# Mutating a nanobody against an acyl-CoA thioesterase

The target, an acyl-CoA thioesterase from Rhodospirillales: MTDPRISEIDPLDAFRTPNAARFATATNIRYEDLDINGHVNHARYLAYIEECRLALRRHLNTSLKLSEDIGWVIGAITIRYHRSVLYPATVRVETRPIHIGRTSFTLGYGLYDGAHCAVTALSRSICLDRAQGNQPVPLPDALAQELRARMNADQYWVA

The starting nanobody: QVKLQQSGGGLVQPGGSLRLSCAASESVSNILTVGWYRQAPGNQRELVATIFGEGGKFYADSVKGRFTISRDNAKNTVYLQMNNLEPGDTAVYYCNLWLIDDDFILTGYWGQGTQVTVSS

Structure prediction before any mutation:
């Protein structure tokens, strides 16, 4: 028997539980982030997610010594809201790769207020080479290998 | 149109083992996640285990160390090996497949459900 609400299950339900093994950032929300209902405005969550993605990019560019010409741009993002965040709060955003293509990769995100998941999201990033007019290029081998390792690290996440 | 066919449930005593299978009707590309949910009477459906894309795995806290998810791509089949079963594992188990296409559209597919009952 199929539950009629099964289509509302988030494909990133695994991100609803915080996991310290994932790459993460923290952001103190500001009073100005609130909407008229006293909750963090839905658009502000994109900024918190962006900070996490950019922090990951800086970390990987540095640790892998990637060329300064290698860039990442967002091709698409899907976001789902599960719980409102009130002021004051510190939100934690966790991310990791969940799919790796030739010129692109997909990151999954969980955004938490304490133990509670407020947002899950999915983004496609496209690898560009600025020296080639910002054209999509294959992921550098070192980047693809590291993203794949991070995607597969979850076998220790559960132990 | 992808169809997921489940098998392998049943009645087992506490401490026993079962293996659930979920076969896709065709080879599938662009997999975002594939995994297992369960639902006990009166409860919401909960995630049990999932495989992301190329193989990263997640397990719910309640099944860690006892359940193992795996996939055989040649057979288009995902498995859930359930060891050291407890009465609290009694539920209907559903396999789930999410695809993501080039337009970033997500499509979900569900198996028909398999009853697992753990009782003395």
């Amino acid at each position: 028997m199929t539950d009629p609400r099964i289509s509302e299950i988030d494909p990133l339900d695994a991100f609803r539980t915080p996991n310290a093994a994932r790459f993460a950032t923290a952001t103190n929300i500001r009073y100005e982030d609130l909407d008229i209902n006293g909750h963090v405005n839905h658009a502000r969550y994109l900024a918190y997610i962006e900070e996490c993605r950019l922090a990951l990019r800086r970390h990987l560019n540095t640790s892998l010594k990637l060329s300064e010409d290698i860039g990442w741009v967002i091709g698409a993002i899907t976001i789902r809201y599960h719980r409102s965040v009130l002021y004051p709060a510190t939100v934690r955003v966790e991310t990791r790769p969940i799919h790796i293509g030739r010129t692109s990769f997909t990151l999954g995100y969980g955004l938490y207020d304490g133990a509670h998941c407020a947002v899950t999201a999915l983004s496609r990033s496209i690898c560009l080479d600025r020296a080639q007019g910002n054209q999509p290029v294959p992921l550098p081998d070192a980047l693809a290998q590291e993203l794949r390792a991070r995607m597969n690290a979850d076998q220790y996440w559960v132990a | 149109q992808v169809k997921l066919q489940q098998s392998g449930g049943g009645l087992v005593q506490p401490g026993g083992s079962l293996r659930l299978s979920c076969a896709a009707s065709e080879s599938v590309s662009n997999i975002l996640t594939v995994g297992w949910y369960r639902q006990a009477p009166g409860n919401q459906r909960e995630l049990v285990a999932t495989i992301f894309g190329e193989g990263g795995k997640f397990y719910a806290d309640s099944v860690k160390g006892r359940f193992t998810i795996s996939r055989d791509n040649a057979k288009n089949t995902v498995y859930l090996q359930m060891n050291n079963l407890e009465p609290g594992d009694t539920a209907v188990y559903y396999c789930n497949l999410w695809l993501i296409d080039d337009d970033f559209i997500l499509t979900g597919y569900w198996g028909q459900g398999t009853q697992v009952t753990v009782s003395s």

The site combines the target's N-terminal stretch, around Ile9 to Phe15, with strands carrying Ala76 to Thr78, Ile98, and Leu122 to Arg124. The nanobody meets it with its three binding loops (CDR1 to CDR3) and part of its framework. Numbering is sequential along each chain and follows no antibody scheme.

Every structure and binding outcome here is predicted, and none is measured. Each design is compared with the template, the best design so far, which is initially the starting nanobody.

## Tyr59→Trp

Would Tyr59→Trp disrupt binding to the target? No, predicted binding looks undisturbed. In CDR2, Tyr59 has no lasting contact, whereas tryptophan rests against target Trp157. Its neighbors gain contacts with target Asp154 and Tyr156, while binder Phe104 loses target Thr78. The exchange brings no clear benefit, and the template stays.

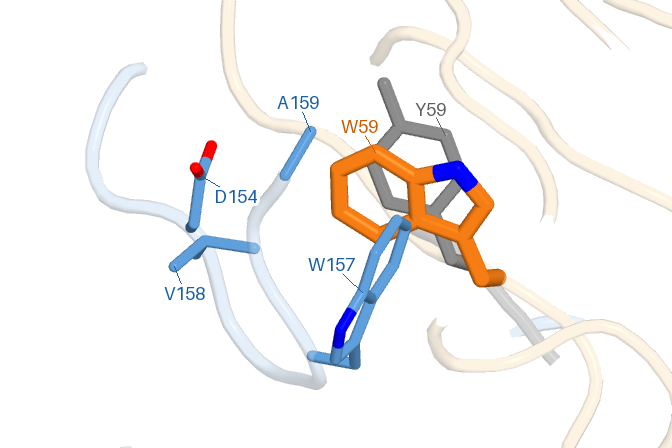
Tyr59→Trp, with the old side chain in gray, the new one in orange, and target residues including Asp154 and Trp157 in blue. In every panel, a dashed line is a polar contact in that particular model; the text counts only contacts that most of the models share.

## Gly56→Tyr

Does Gly56→Tyr bring about stronger binding than the template's? No, predicted binding is about the same. In CDR2, glycine only grazes target Arg96, Met151 and Asn152. Tyrosine packs against the first two and hydrogen-bonds to target Asn19, but packing lost at target Thr78 and Leu122 may offset this. The template is unchanged.

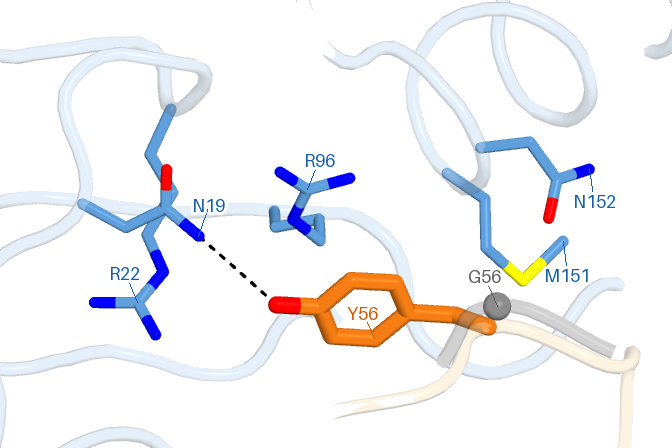
Gly56→Tyr beside target Asn19, Arg96 and Met151.

## Thr33→Lys/Glu54→Asp/Lys57→Ile

How does Thr33→Lys/Glu54→Asp/Lys57→Ile fare compared with the template? It is predicted to fare far worse and is dropped. It cannot be placed reliably on the target, so only the old contacts offer clues.

In CDR2, Glu54 forms a salt bridge with target Arg148, which the shorter aspartate may not reach. Binder Thr33 skims target Pro11, where lysine could be crowded, and binder Lys57 makes only glancing contact around target Asp154. No single mutation can be blamed.

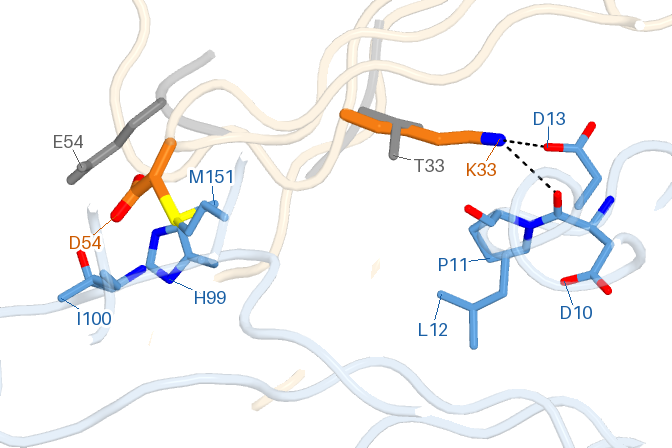
Glu54→Asp and Thr33→Lys, with target Pro11, Asp13, His99 and Met151.

## Leu32→Phe/Glu54→Tyr/Asp102→Gln

Would Leu32→Phe/Glu54→Tyr/Asp102→Gln disrupt binding? Yes, predicted binding is severely disrupted, with no dependable binding geometry. In the template, Leu32 sits against target Ile98 and Leu122, Glu54 pairs with target Arg148, and Asp102 hydrogen-bonds through its backbone to target Arg124. The new rings may be too bulky, and removing acidic groups near arginines may add to the cost. None is kept.

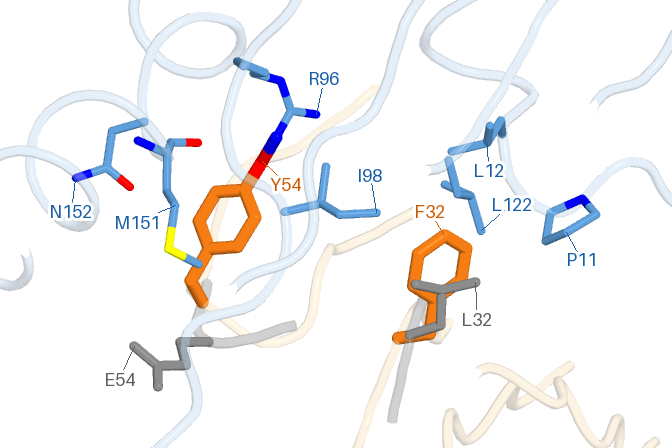
Leu32→Phe and Glu54→Tyr among target Pro11, Ile98, Leu122 and Met151.

## Thr33→Ala/Glu54→Ser/Gly56→Tyr

Does Thr33→Ala/Glu54→Ser/Gly56→Tyr strengthen binding? Yes, stronger binding is predicted, and this design becomes the template. The nanobody shifts on the target. Its Ser54 gives up the salt bridge but hydrogen-bonds to the backbone of target Pro97 and Ile98. Its Tyr56 lies against target Phe15 and Arg96 and hydrogen-bonds to target Arg22. Binder Ala33, like threonine, only brushes target Pro11, and binder Phe104 loses target Thr78.

A small polar residue at 54 may let CDR2 settle closer to the strand. Tyr56 alone gives no gain, so the benefit appears to need at least one of its companions.

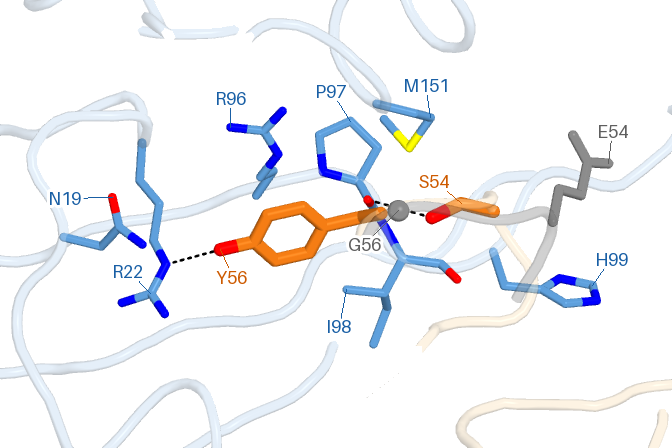
Glu54→Ser and Gly56→Tyr, with target Arg22, Arg96, Pro97 and Ile98.

## Asp103→Ser

How does Asp103→Ser fare against the target? It fares better in the prediction and is carried forward. In CDR3, Asp103 has no consistent contact, and serine only just reaches target Arg124. The contacts do not explain the gain.

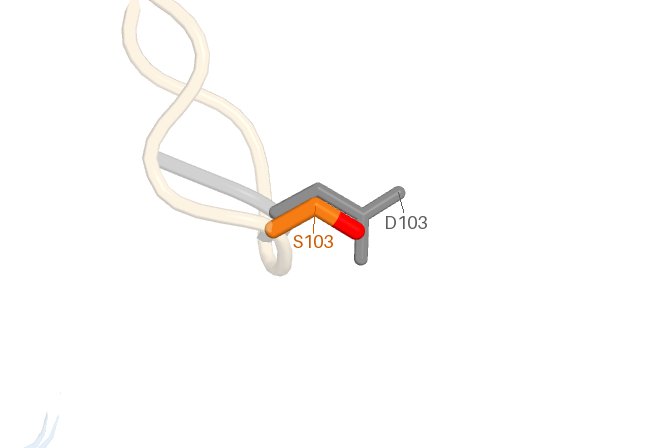
Asp103→Ser, with no target residue near enough to draw.

## Leu106→Glu

Would Leu106→Glu disrupt binding? Yes, modelled binding is much weaker, so leucine stays. In CDR3, Leu106 nestles against target Pro11 and Leu122, whereas glutamate hardly touches these or target Thr78. The likely cost is lost hydrophobic packing, along with a charge placed beside nonpolar side chains that cannot stabilize it.

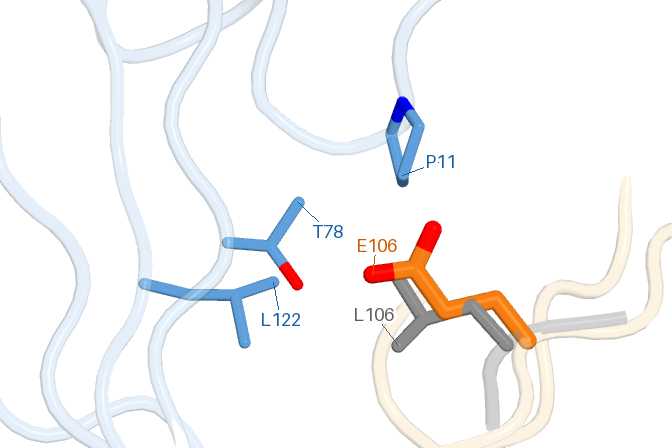
Leu106→Glu near target Pro11, Thr78 and Leu122.

## Ile31→Pro/Phe104→Trp/Gly108→Asn

Does Ile31→Pro/Phe104→Trp/Gly108→Asn bring about stronger binding? Yes, much stronger binding is predicted, making this the new template. In CDR3, Trp104 keeps phenylalanine's contacts with target Ala76, Ile77 and Leu122 to Arg124, reaches target Thr106, and hydrogen-bonds to target Thr78. Its larger ring and NH donor plausibly suit this partly polar surface.

In CDR1, Pro31 grazes target His99 as isoleucine does, but neighboring Asn30 gains packing and hydrogen bonds with that histidine, perhaps because proline stiffens the loop. Binder Asn108 adds a faint contact with target Ile9, while binder Leu106 loses target Leu122. The gain belongs to the mutations as a set.

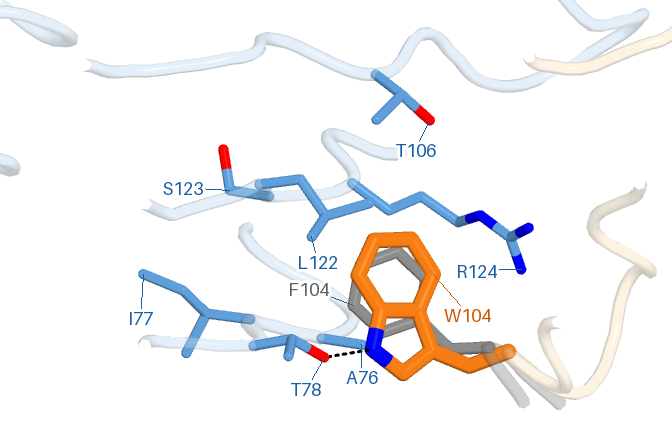
Phe104→Trp with target Ala76 to Thr78, Thr106, and Leu122 to Arg124.

## Pro31→Gly/Ser54→Asp/Phe58→Asp

How does Pro31→Gly/Ser54→Asp/Phe58→Asp compare with the template? It is predicted to fare far worse and is discarded. No trustworthy complex emerges. Binder Ser54 holds the target backbone at Pro97 and Ile98, and binder Phe58 covers target Ala14, so both aspartates would bring charge to largely nonpolar surroundings. Glycine may also loosen CDR1 near target His99.

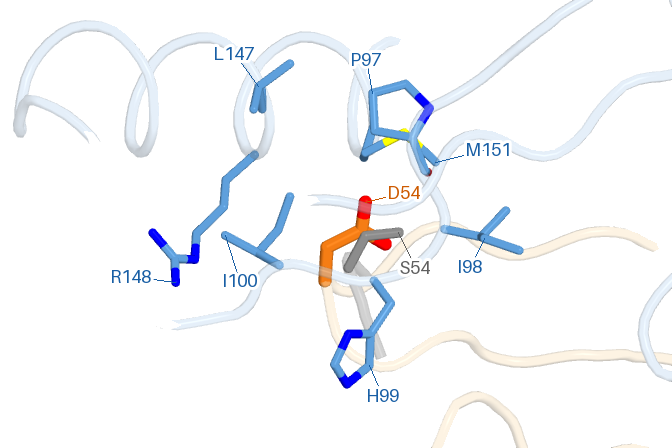
Ser54→Asp laid onto the template's pose, near target Pro97, Ile98 and Met151.

## Gly53→Ser

Would Gly53→Ser disrupt binding? Yes, predicted binding weakens, and glycine stays. In CDR2, serine preserves glycine's backbone hydrogen bond with target Ile98 and adds bonds to that backbone and to target His99. However, binder Asn30 loses its hold on the same histidine. The new bonds seem to displace more valuable contacts.

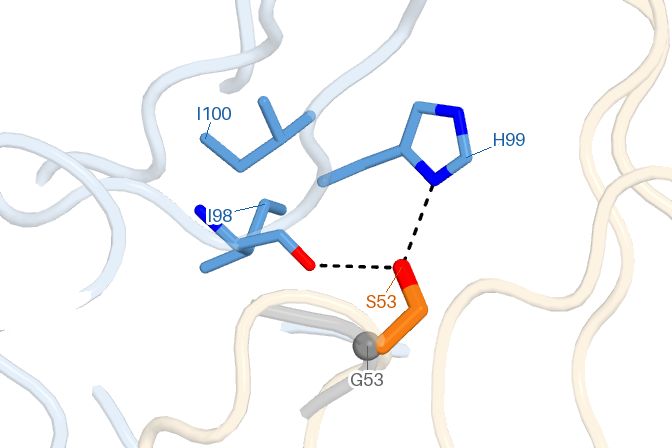
Gly53→Ser beside target Ile98, His99 and Ile100.

## Leu32→Lys/Phe52→Thr/Tyr56→Trp

Does Leu32→Lys/Phe52→Thr/Tyr56→Trp improve binding? No, computed binding weakens sharply, and the nanobody's placement becomes uncertain. Template residues Leu32 and Phe52 together cover target Pro11, Ala14, Phe15, Ile98 and His99. Lysine adds charge to this mostly hydrophobic patch, and threonine would fill less of it. Tryptophan lacks the hydroxyl with which binder Tyr56 probably engages target Arg22. Any of these could contribute, and none is kept.

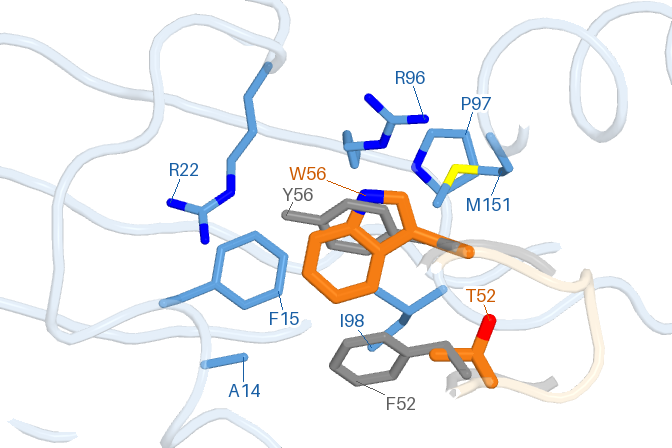
Tyr56→Trp and Phe52→Thr laid onto the template's pose, with target Phe15, Arg22, Arg96 and Ile98.

## Phe58→Pro/Trp98→Met/Asp102→Glu

How does Phe58→Pro/Trp98→Met/Asp102→Glu fare? It fares far worse in the prediction, with no credible pose, so the template stands. In CDR3, Trp98 spans target Ile9, Asp10 and Pro11, a surface that slender methionine may cover poorly. Proline removes the ring resting on target Ala14, and glutamate might disturb the backbone bond from binder Asp102 to target Arg124. These effects cannot be separated.

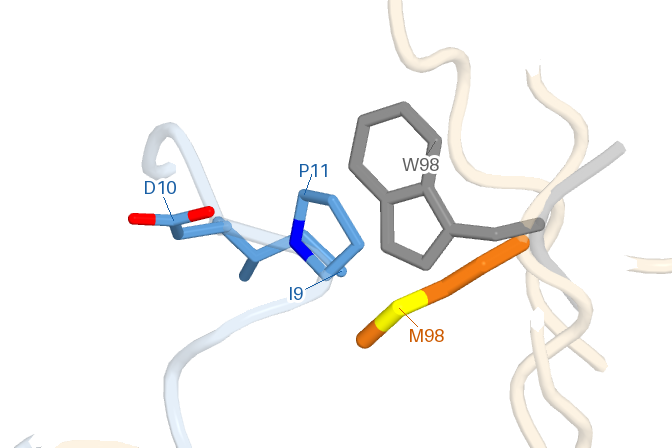
Trp98→Met laid onto the template's pose, beside target Ile9, Asp10 and Pro11.

## Ser54→Asp/Asp102→Glu/Trp104→Phe

Would Ser54→Asp/Asp102→Glu/Trp104→Phe disrupt binding? Yes, a large loss is predicted, and the design is set aside. Its new contacts cannot be assigned. Aspartate lacks serine's hydroxyl for bonding to the target backbone at Pro97 and Ile98, and phenylalanine's ring cannot replace tryptophan's hydrogen bond to target Thr78. Glutamate keeps the charge near target Arg124 but moves it outward.

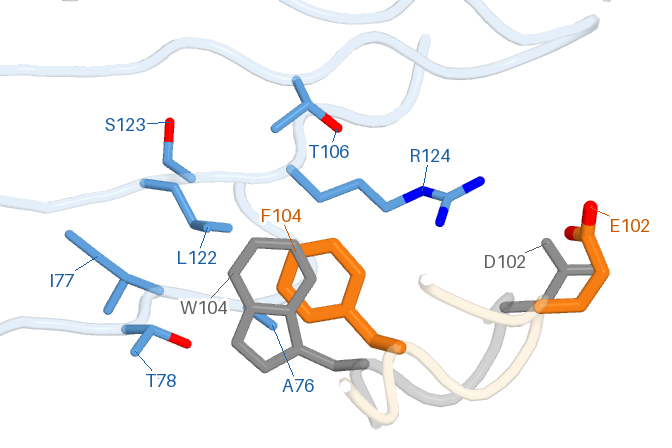
Trp104→Phe and Asp102→Glu, with target Thr78, Leu122 and Arg124.

## Ser54→Arg/Gly55→Ser/Trp104→Phe

Does Ser54→Arg/Gly55→Ser/Trp104→Phe give stronger binding? No, binding is expected to be far weaker, and no reliable arrangement is found. Arginine may not fit where binder Ser54 tucks against target Ile98, Ile100 and Met151. Binder Gly55 only skims target Met151 and Asn152, but serine could restrict the loop's turn. Phenylalanine would again forfeit the bond to target Thr78. The template is retained.

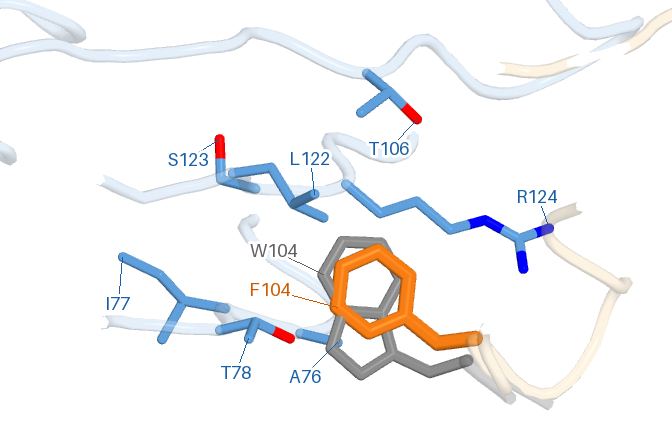
Trp104→Phe amid target Ala76, Thr78, Thr106 and Leu122.

## Ser54→Asp/Asp101→Ser/Trp104→Phe

How does Ser54→Asp/Asp101→Ser/Trp104→Phe fare against the target? It is predicted to fare far worse and is not adopted. Its position on the target is unresolved. Binder Asp101 bonds to target Arg124 through its backbone, which serine could also do, though without the complementary charge. Ser54→Asp and Trp104→Phe also fare badly alongside Asp102→Glu, which casts suspicion on the shared pair without isolating either.

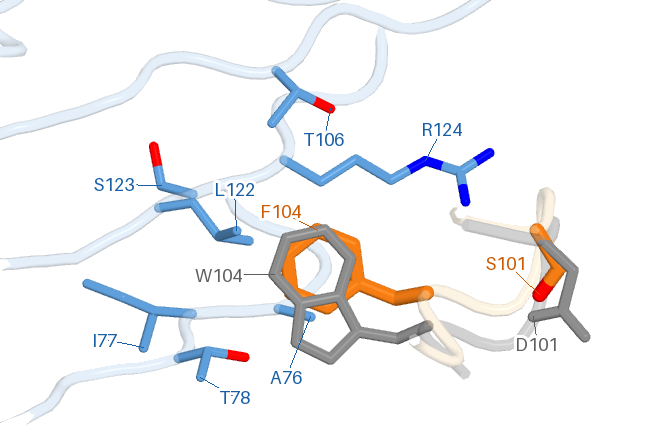
Trp104→Phe and Asp101→Ser, with target Thr78, Leu122 and Arg124.

## The best design

The best design overall is predicted to bind far better than the starting nanobody, with a confidently modelled interface. It combines Thr33→Ala/Glu54→Ser/Gly56→Tyr, Asp103→Ser and Ile31→Pro/Phe104→Trp/Gly108→Asn.

Its sequence: QVKLQQSGGGLVQPGGSLRLSCAASESVSNPLAVGWYRQAPGNQRELVATIFGSGYKFYADSVKGRFTISRDNAKNTVYLQMNNLEPGDTAVYYCNLWLIDDSWILTNYWGQGTQVTVSS

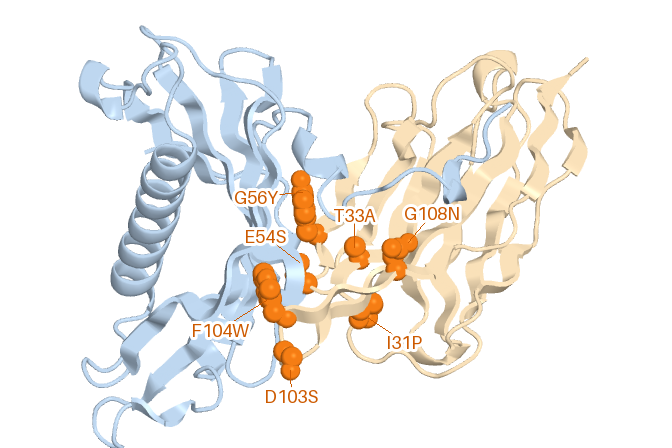
The whole final complex, with the target in pale blue, the binder in pale orange, and side chains that differ from the start as orange spheres.

## What this target wants from a binder

The predictions favor hydrophobic cover for the target's N-terminal stretch and Ile98, supplied by binder Leu32, Phe52, Phe58, Trp98 and Leu106. Framework residues Tyr37, Arg45, Leu47 and Trp110 also hold that stretch, though no mutation tests them.

Along target Pro97 to His99, they favor small, neutral residues that hydrogen-bond to the backbone, namely binder Gly53 and Ser54, with binder Asn30 free to engage the histidine. They also favor aromatics that can hydrogen-bond: binder Tyr56 by target Arg22, and binder Trp104 by target Thr78. The backbones of binder Asp101 and Asp102 hold target Arg124, and serine is preferred to aspartate at binder position 103.

Among single binder mutations, the predictions argue against glutamate at 106 and serine at 53. More tentatively, because these changes come in groups, they disfavor aspartate, tyrosine or arginine at 54, charge at 32 or 58, and smaller replacements for the aromatics at 52, 98 and 104.